Our target was a putative nucleotidyltransferase from Sphingomonas.

Target sequence: MDRRDKDNAAKVASGKSWRDELAQLALNLRRAVPGGARVLLHGSAVHGVDPGDVDLAIIVQDGTDRFEAVRTMAGLLADRSVATGVLHTCFPIEASSCSSAVSQYVRNVLLDGREL

Starting nanobody, numbered sequentially along the chain: EVQLQASGGGLVQPGGSLRLSCAASGITFWLYIMSWYRQAPGKQREVVATITSTGTAEYQDSVEGRFTISRDMAKNTVYLQMNSLKPEDTAVYFCNAVGVLFRRENYWGQGTQVTVSS

This is the structural model for those sequences.
């Protein structure tokens, strides 16, 4: 095994836990929302390994009573933020807003975001 | 309008205690991570303690075991119980609320002075 392969394996291993934990957060956020949801990572974290703020968006179905979902999501994001020392935020987007794309924020999330 | 009203500061001798309060209005309290920060003269503002809506708390190493952060969800108030105070705890203490859902929001209260001196 040459040295380059060993270094590459170490880099993959060092990133895996972080992405596995983010994938688990995304799963828990989707489960909190009735009617199916999609979670996207956006902002600077999409393109780098910098552990700056983690910006998420969640696309939800219109018209769902979401009071308990919002409470559950806030708890998940807050606890992960404290546990990691990195702020995790999530912005809910109604599915109808995605087709209209009138907001610059929504347009940027849809163009640059990565689904988790 | 969001308001964070910090109070409870004062002058105390080394080894003494103070309890800071931060009453929040204009926010839905459980949507936010609440923190106490402090800033000593000539220094950067630094986080002292943080609490989530589920009760998870974290502390700066230098205050752990001496300070306790808590929340009263019914009163929309966060507290900082400060025991075994030392001169290096002298600072202006600020209450902070950071939103984790919807838009990124970051609110600061007015500071309250804590002075630990013989």
């Amino acid at each position: 095994m040459d040295r380059r392969d060993k270094d590459n394996a170490a880099k993959v291993a060092s990133g895996k836990s972080w992405r596995d934990e983010l994938a688990q957060l995304a799963l828990n956020l989707r489960r909190a929302v009735p009617g199916g949801a999609r979670v996207l990572l956006h902002g600077s974290a999409v393109h780098g390994v910098d552990p700056g703020d983690v910006d998420l968006a969640i696309i939800v179905q219109d018209g769902t009573d979401r009071f308990e979902a919002v409470r559950t999501m806030a708890g998940l994001l807050a606890d992960r933020s404290v546990a990691t020392g990195v702020l995790h935020t999530c912005f809910p987007i109604e599915a109808s807003s995605c087709s209209s794309a009138v907001s610059q924020y929504v347009r940027n999330v849809l163009l640059d975001g990565r689904e988790l | 309008e969001v308001q964070l009203q910090a109070s409870g500061g004062g002058l105390v001798q080394p080894g003494g205690s103070l309890r800071l309060s931060c009453a929040a209005s204009g926010i839905t309290f459980w949507l936010y991570i609440m923190s106490w920060y402090r800033q000593a003269p000539g220094k950067q503002r630094e986080v002292v303690a943080t609490i989530t809506s589920t009760g998870t708390a974290e502390y700066q190493d230098s205050v752990e075991g001496r300070f306790t952060i808590s929340r009263d969800m019914a009163k929309n108030t966060v507290y900082l119980q400060m025991n075994s105070l030392k001169p290096e705890d002298t600072a202006v203490y600020f209450c902070n609320a950071v939103g984790v859902l919807f838009r990124r929001e970051n609110y600061w209260g007015q500071g309250t002075q804590v002075t630990v001196s013989s």

Every structure and outcome here was computed rather than measured, with each effect coming from a comparison of predicted interfaces.

## Round 1: T54D+R103Q

For the T54D+R103Q variant, predicted affinity fell relative to the running best, our starting nanobody. Binder T54, in CDR2, had been hydrogen-bonded to target D79, while R103 in CDR3 only grazed target F91. The variant could not be placed reliably. Setting an aspartate beside D79 may have traded a hydrogen bond for repulsion.

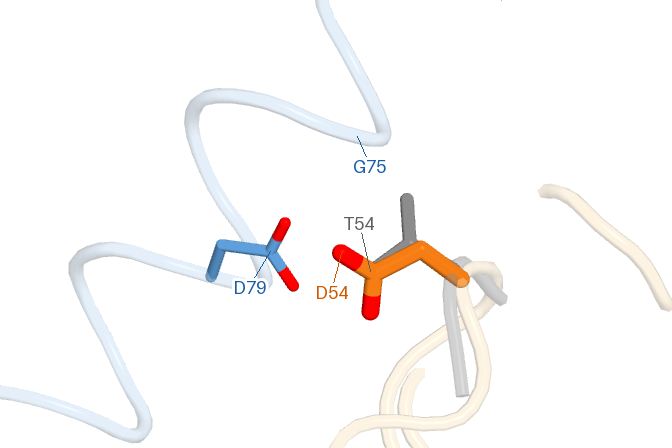
T54D near target G75 and D79, overlaid on the earlier pose, with the old side chain gray, the new one orange and target residues blue. Each close-up shows one of several predicted models, with close polar atoms joined by dashes; some don't hold up in repeat predictions, and the text doesn't count them.

## Round 2: T52D+R104E

With T52D+R104E, predicted affinity was severely compromised. Binder T52 had rested against target A78 and V82 and hydrogen-bonded to D79, while binder R104 formed salt bridges with target D53 and D55. No trustworthy pose emerged. Both edits put negative charge where the target was already acidic, so either could have been responsible.

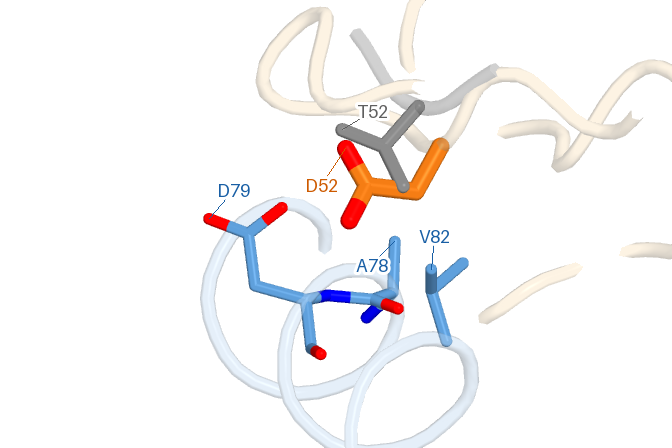
T52D overlaid on the earlier pose, with target A78, D79 and V82.

## Round 3: T52R+E58L

Modelled binding after T52R+E58L was much weaker. You might expect arginine to suit target D79, but the pose was again uncertain. Perhaps it was too long for the space threonine filled beside target A78 and V82. Binder E58 had also touched V82, so its replacement may have contributed.

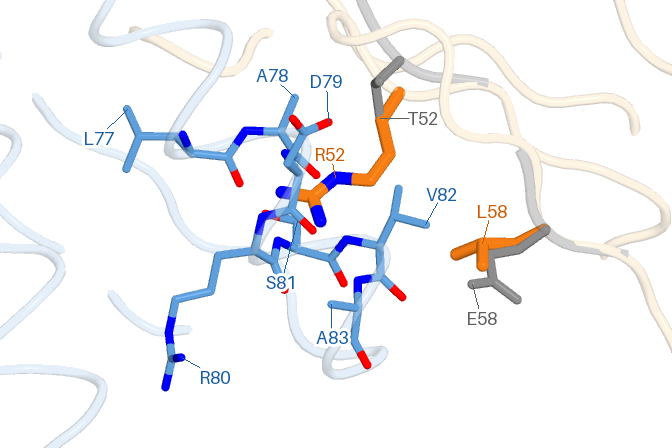
T52R+E58L overlaid on the earlier pose, with target L77 through A83.

## Round 4: T54G+T56R

In the prediction, T54G+T56R looked like a worse binder than the running best. Both CDR2 threonines had hydrogen-bonded to target D79. Glycine made no consistent contact, and arginine lay against target V82 instead. Binder L101 also lost touch with target P92. Giving up both bonds to D79 plausibly explains the decline.

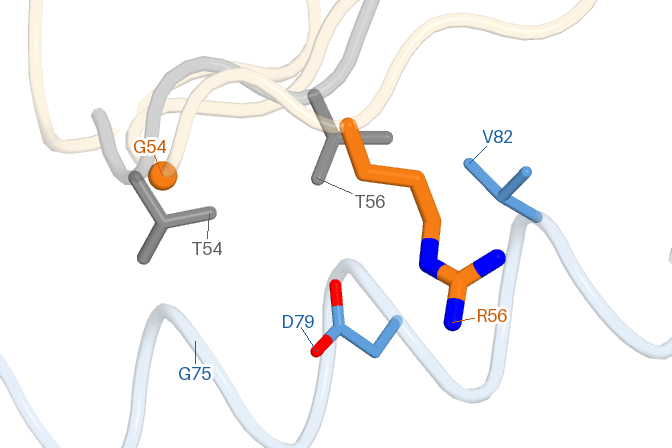
T54G+T56R with target G75, D79 and V82.

## Round 5: W30D+T56L

The W30D+T56L variant was predicted to bind more strongly, and it became the running best. In CDR1, W30 had covered target F67, V70, R71 and A74. Aspartate kept only R71, but formed a salt bridge with it. Binder L56 exchanged threonine's hydrogen bond for close contact with target D79 and V82.

Elsewhere, binder L101 slipped off target P92, and binder R104 loosened from target D53 and lost its salt bridge to D55. Apparently the new charge pair, the leucine or both outweighed those losses.

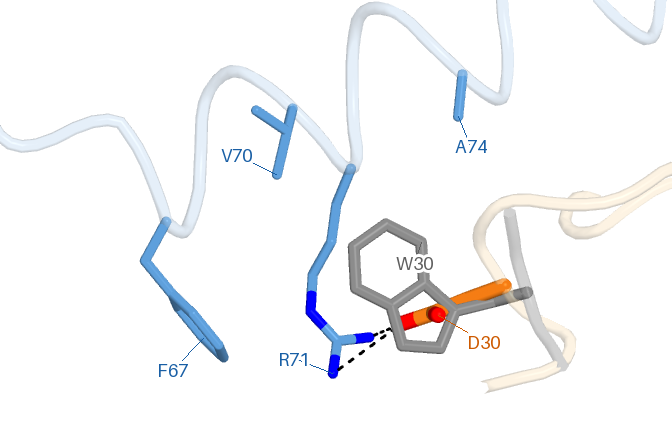
W30D with target F67, V70, R71 and A74.

## Round 6: E58K+R104K

So, E58K+R104K versus the running best: the variant bound tighter in the model, and we carried both edits forward. Binder K58 leaned on target V82, as glutamate had. The clearer change was in CDR3, where R104 had been left just brushing target D53 and lysine now formed salt bridges with D53 and D55. Those bridges may have helped, as might removing negative charge from the loop facing target D79.

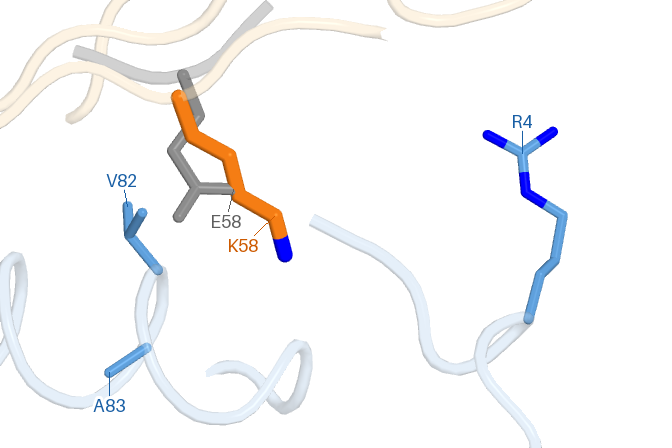
E58K with target R4, V82 and A83.

## Round 7: D30F+L101M

For D30F+L101M, computed affinity rose, giving us a new running best. Binder F30 gave up the salt bridge to target R71 and settled against F67, V70 and R71. In CDR3, M101 kept leucine's contacts with target V70, M73, A74, L77 and C90, and also reached P92. An aromatic ring and a long, flexible side chain both seemed to suit this largely hydrophobic surface, though we could not divide the credit.

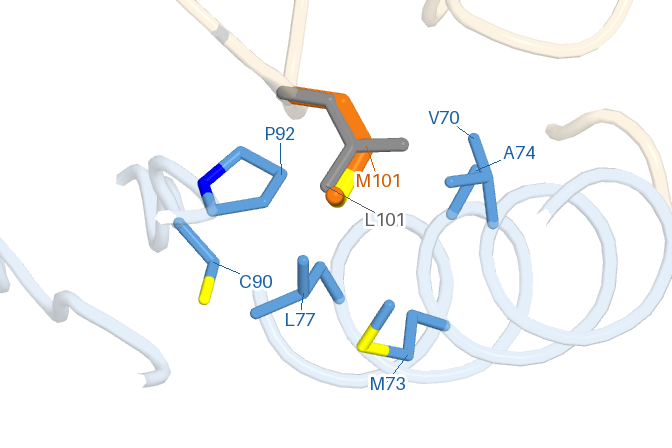
L101M with target V70, M73, A74, L77, C90 and P92.

## Round 8: L31H+L56V

With L31H+L56V, expected affinity was compromised. In CDR1, histidine made firmer contact with target V70 than L31 had. But the shorter V56 touched only target D79 and no longer reached V82. Binder T54 also drew back from target G75 and D79, and binder V100 from target A78. That loosening along the target helix may have outweighed anything histidine added.

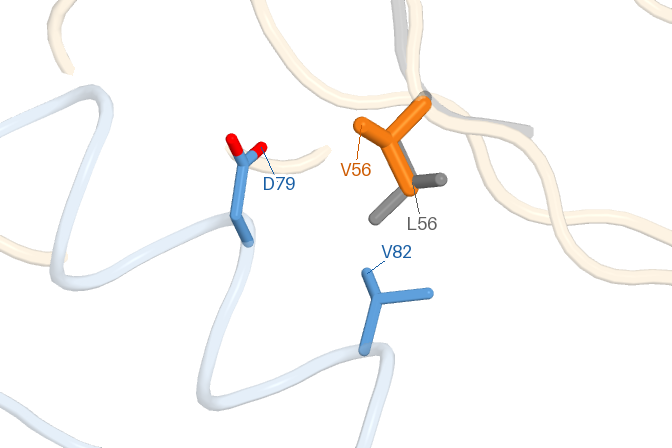
L56V with target D79 and V82.

## Round 9: T54N+K104P

Predicted binding after T54N+K104P was about the same, so the running best stayed. Binder N54 preserved threonine's contacts with target G75 and D79, including the hydrogen bond to D79, and added another to the G75 backbone. Binder P104 still touched target T89 but lost the salt bridges to D53 and D55. Either a gain offset a loss, or those bridges mattered less than they appeared to.

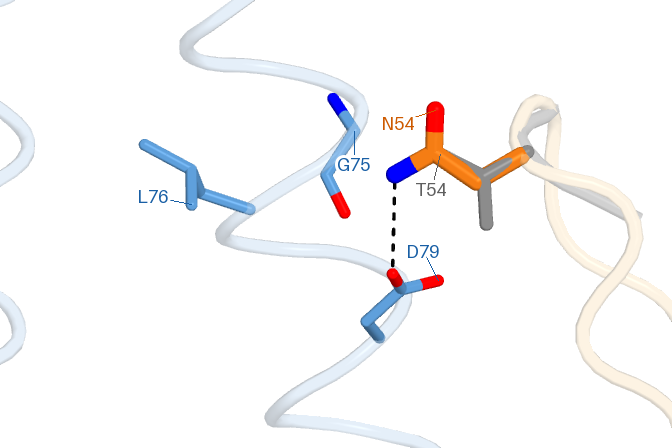
T54N with target G75, L76 and D79.

## Round 10: F30W+V100K

The F30W+V100K variant looked, computationally, like a far worse binder than the running best. Binder V100, in CDR3, had nestled against target A74, L77 and A78, with its backbone hydrogen-bonded to that of target C90. The variant had no dependable pose. Tryptophan at 30 had been accommodated in the starting design, so suspicion fell mainly on forcing a long, charged lysine into valine's hydrophobic niche.

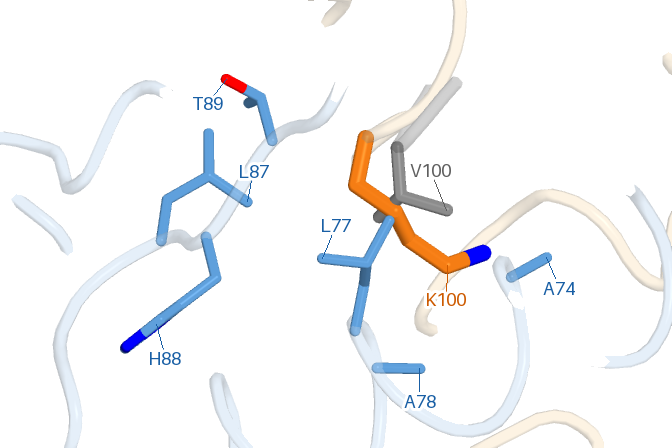
V100K with target A74, L77, A78, L87, H88 and T89.

## Round 11: L31Q+T54S

The L31Q+T54S variant probably bound less strongly, according to the prediction. Binder Q31 only skimmed target V70 and A74, like leucine before it. Binder S54 kept the hydrogen bond to target D79 but lost the snug fit against G75 and D79, while binder R103 gained contact with target F91. This suggested that position 54 needed some bulk as well as a hydrogen bond.

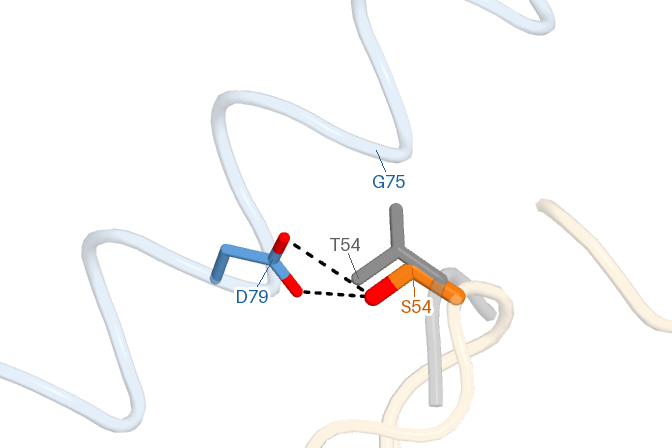
T54S with target G75 and D79.

## Round 12: G99P+R103I

So, G99P+R103I versus the running best: they were predicted to bind about equally, and neither edit was kept. Both CDR3 positions stayed marginal, with 99 just brushing target L87 and T89, and 103 just brushing target F91. Binder M101 lost contact with target C90, at no evident cost. These positions may have tolerated change because they contributed so little directly.

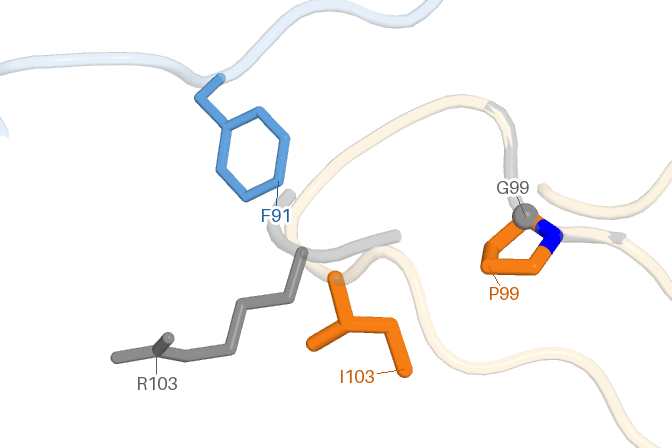
G99P+R103I with target F91.

## Round 13: T52K+V100T

For T52K+V100T, predicted affinity fell steeply, and the model could not settle on a pose. Lysine was another charged replacement for the compact binder T52 beside target A78, D79 and V82. Threonine at binder position 100 had roughly valine's shape, but brought a hydroxyl toward hydrophobic target A74, L77 and A78. Either change could have unseated the nanobody.

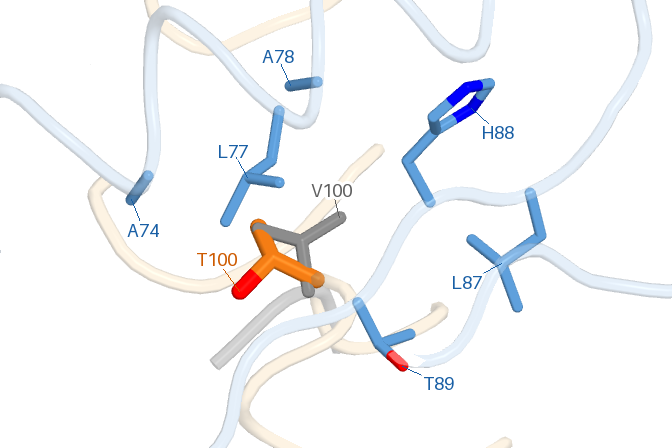
V100T overlaid on the earlier pose, with target A74, L77, A78, L87, H88 and T89.

## Round 14: L56E+V100I

With L56E+V100I, modelled affinity was badly compromised. Binder I100 retained valine's contacts with target A74, L77 and A78 and the backbone bond to C90. Binder E56, however, lost target V82 and hardly met D79. The contacts pointed to glutamate, plausibly repelled by D79, although we could not exclude crowding by the larger isoleucine.

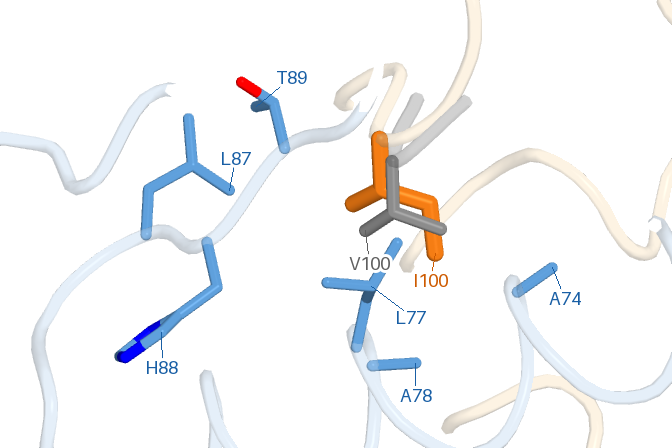
V100I with target A74, L77, A78, L87, H88 and T89.

## Round 15: I33V+F102I

Computed binding after I33V+F102I was weaker. In CDR1, valine still met target A78, as isoleucine had. In CDR3, F102 had lain against target V70 and P92 and made a backbone hydrogen bond to target C90, but I102 held none of this consistently. Binder R103 picked up a contact with Y105. The likeliest reading was that phenylalanine's ring had helped seat the loop against the target strand.

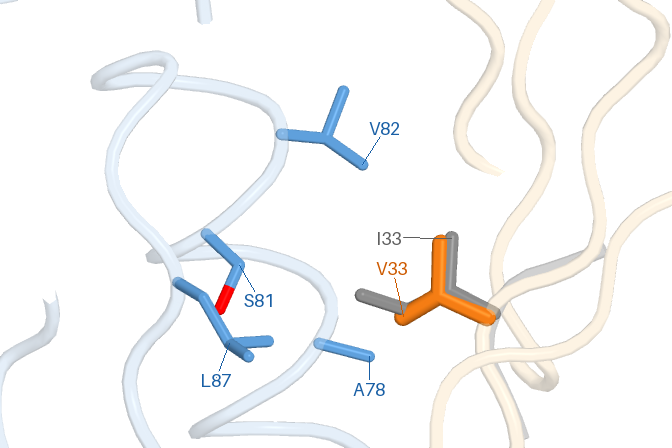
I33V with target A78, S81, V82 and L87.

## Round 16: L31F+V100S

In the model, L31F+V100S looked like a much worse binder than the running best. Binder F31 gained real contact with target V70, R71 and A74, but neighbouring F30 lost target F67 and V70, so the rings may have competed. Binder S100 kept the backbone bond to target C90 while losing A74, L77 and A78, and binder M101 came away from C90. A small polar residue probably left valine's niche underfilled.

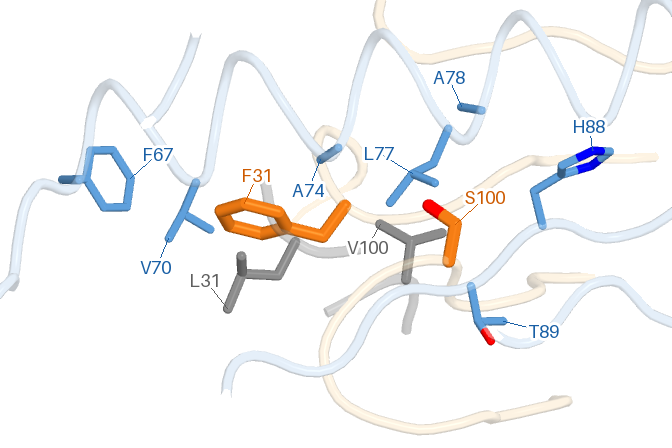
L31F+V100S with target F67, V70, A74, L77, A78, H88 and T89.

## Round 17: F30H+K58G

The F30H+K58G variant was expected to bind far less strongly. Binder H30 kept target R71 but lost F67 and V70, so it offered neither phenylalanine's hydrophobic coverage nor aspartate's salt bridge. Binder G58 scarcely reached target V82, where lysine had rested. Both losses may have counted.

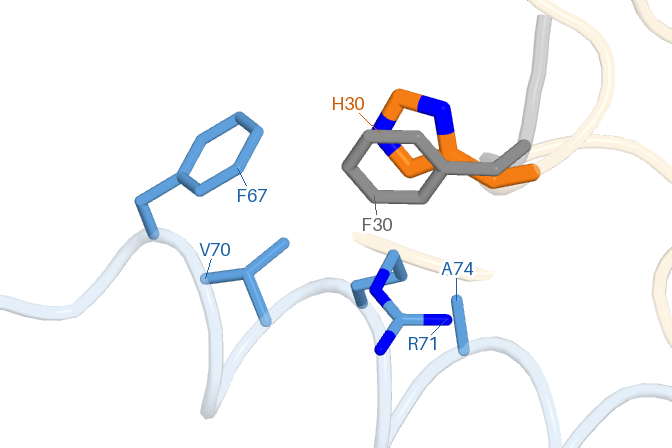
F30H with target F67, V70, R71 and A74.

## What the target wanted

The overall best was the design from round 7, carrying W30F+T56L+E58K+L101M+R104K relative to the start. It was predicted to bind far better than the starting nanobody, with a confidently modelled interface.

Final sequence: EVQLQASGGGLVQPGGSLRLSCAASGITFFLYIMSWYRQAPGKQREVVATITSTGLAKYQDSVEGRFTISRDMAKNTVYLQMNSLKPEDTAVYFCNAVGVMFRKENYWGQGTQVTVSS

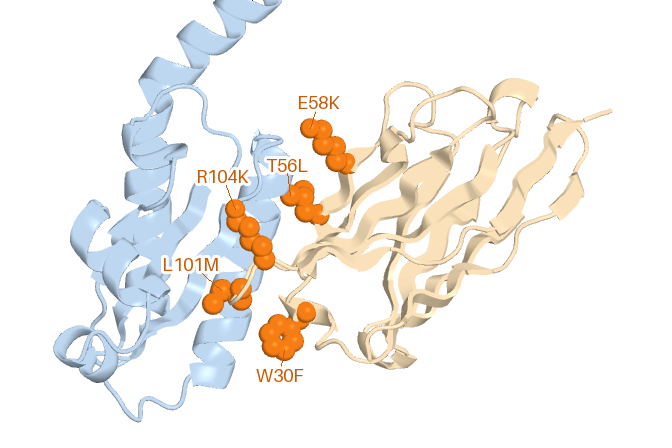
The whole final complex, with the target pale blue, the binder pale orange and side chains that differ from the start as orange spheres.

So what should we take away? Every round changed a pair of residues, so individual preferences remain inferences. The predictions favored a hydrophobic CDR3 lying between the target's helix and strand: valine at 100 against A74, L77 and A78, methionine at 101 reaching from that helix to P92, and phenylalanine at 102 against V70 and P92. The backbones of 100 and 102 hydrogen-bonded to target C90, while binder V98 met target L87 and binder I33 met target A78.

In CDR2, they favored threonine at 52 and threonine, or possibly asparagine, at 54, each hydrogen-bonding to target D79. Leucine at 56 and lysine at 58 had the length to reach target V82. In CDR1, they favored phenylalanine at 30 over target F67, V70 and R71, with aspartate pairing to R71 as a possible alternative. Lysine at 104 suited target D53 and D55, though its salt bridges were not shown to be essential, and binder positions 99 and 103 seemed permissive.

The predictions argued against new acidic residues facing target D79, D53 or D55, charged residues at binder position 52, and shrinking 54, 56 or 58. No variant that replaced binder L31 or F102 held its ground, and every variant that replaced V100, especially suspect when the substitute was polar or charged, was predicted to bind far worse.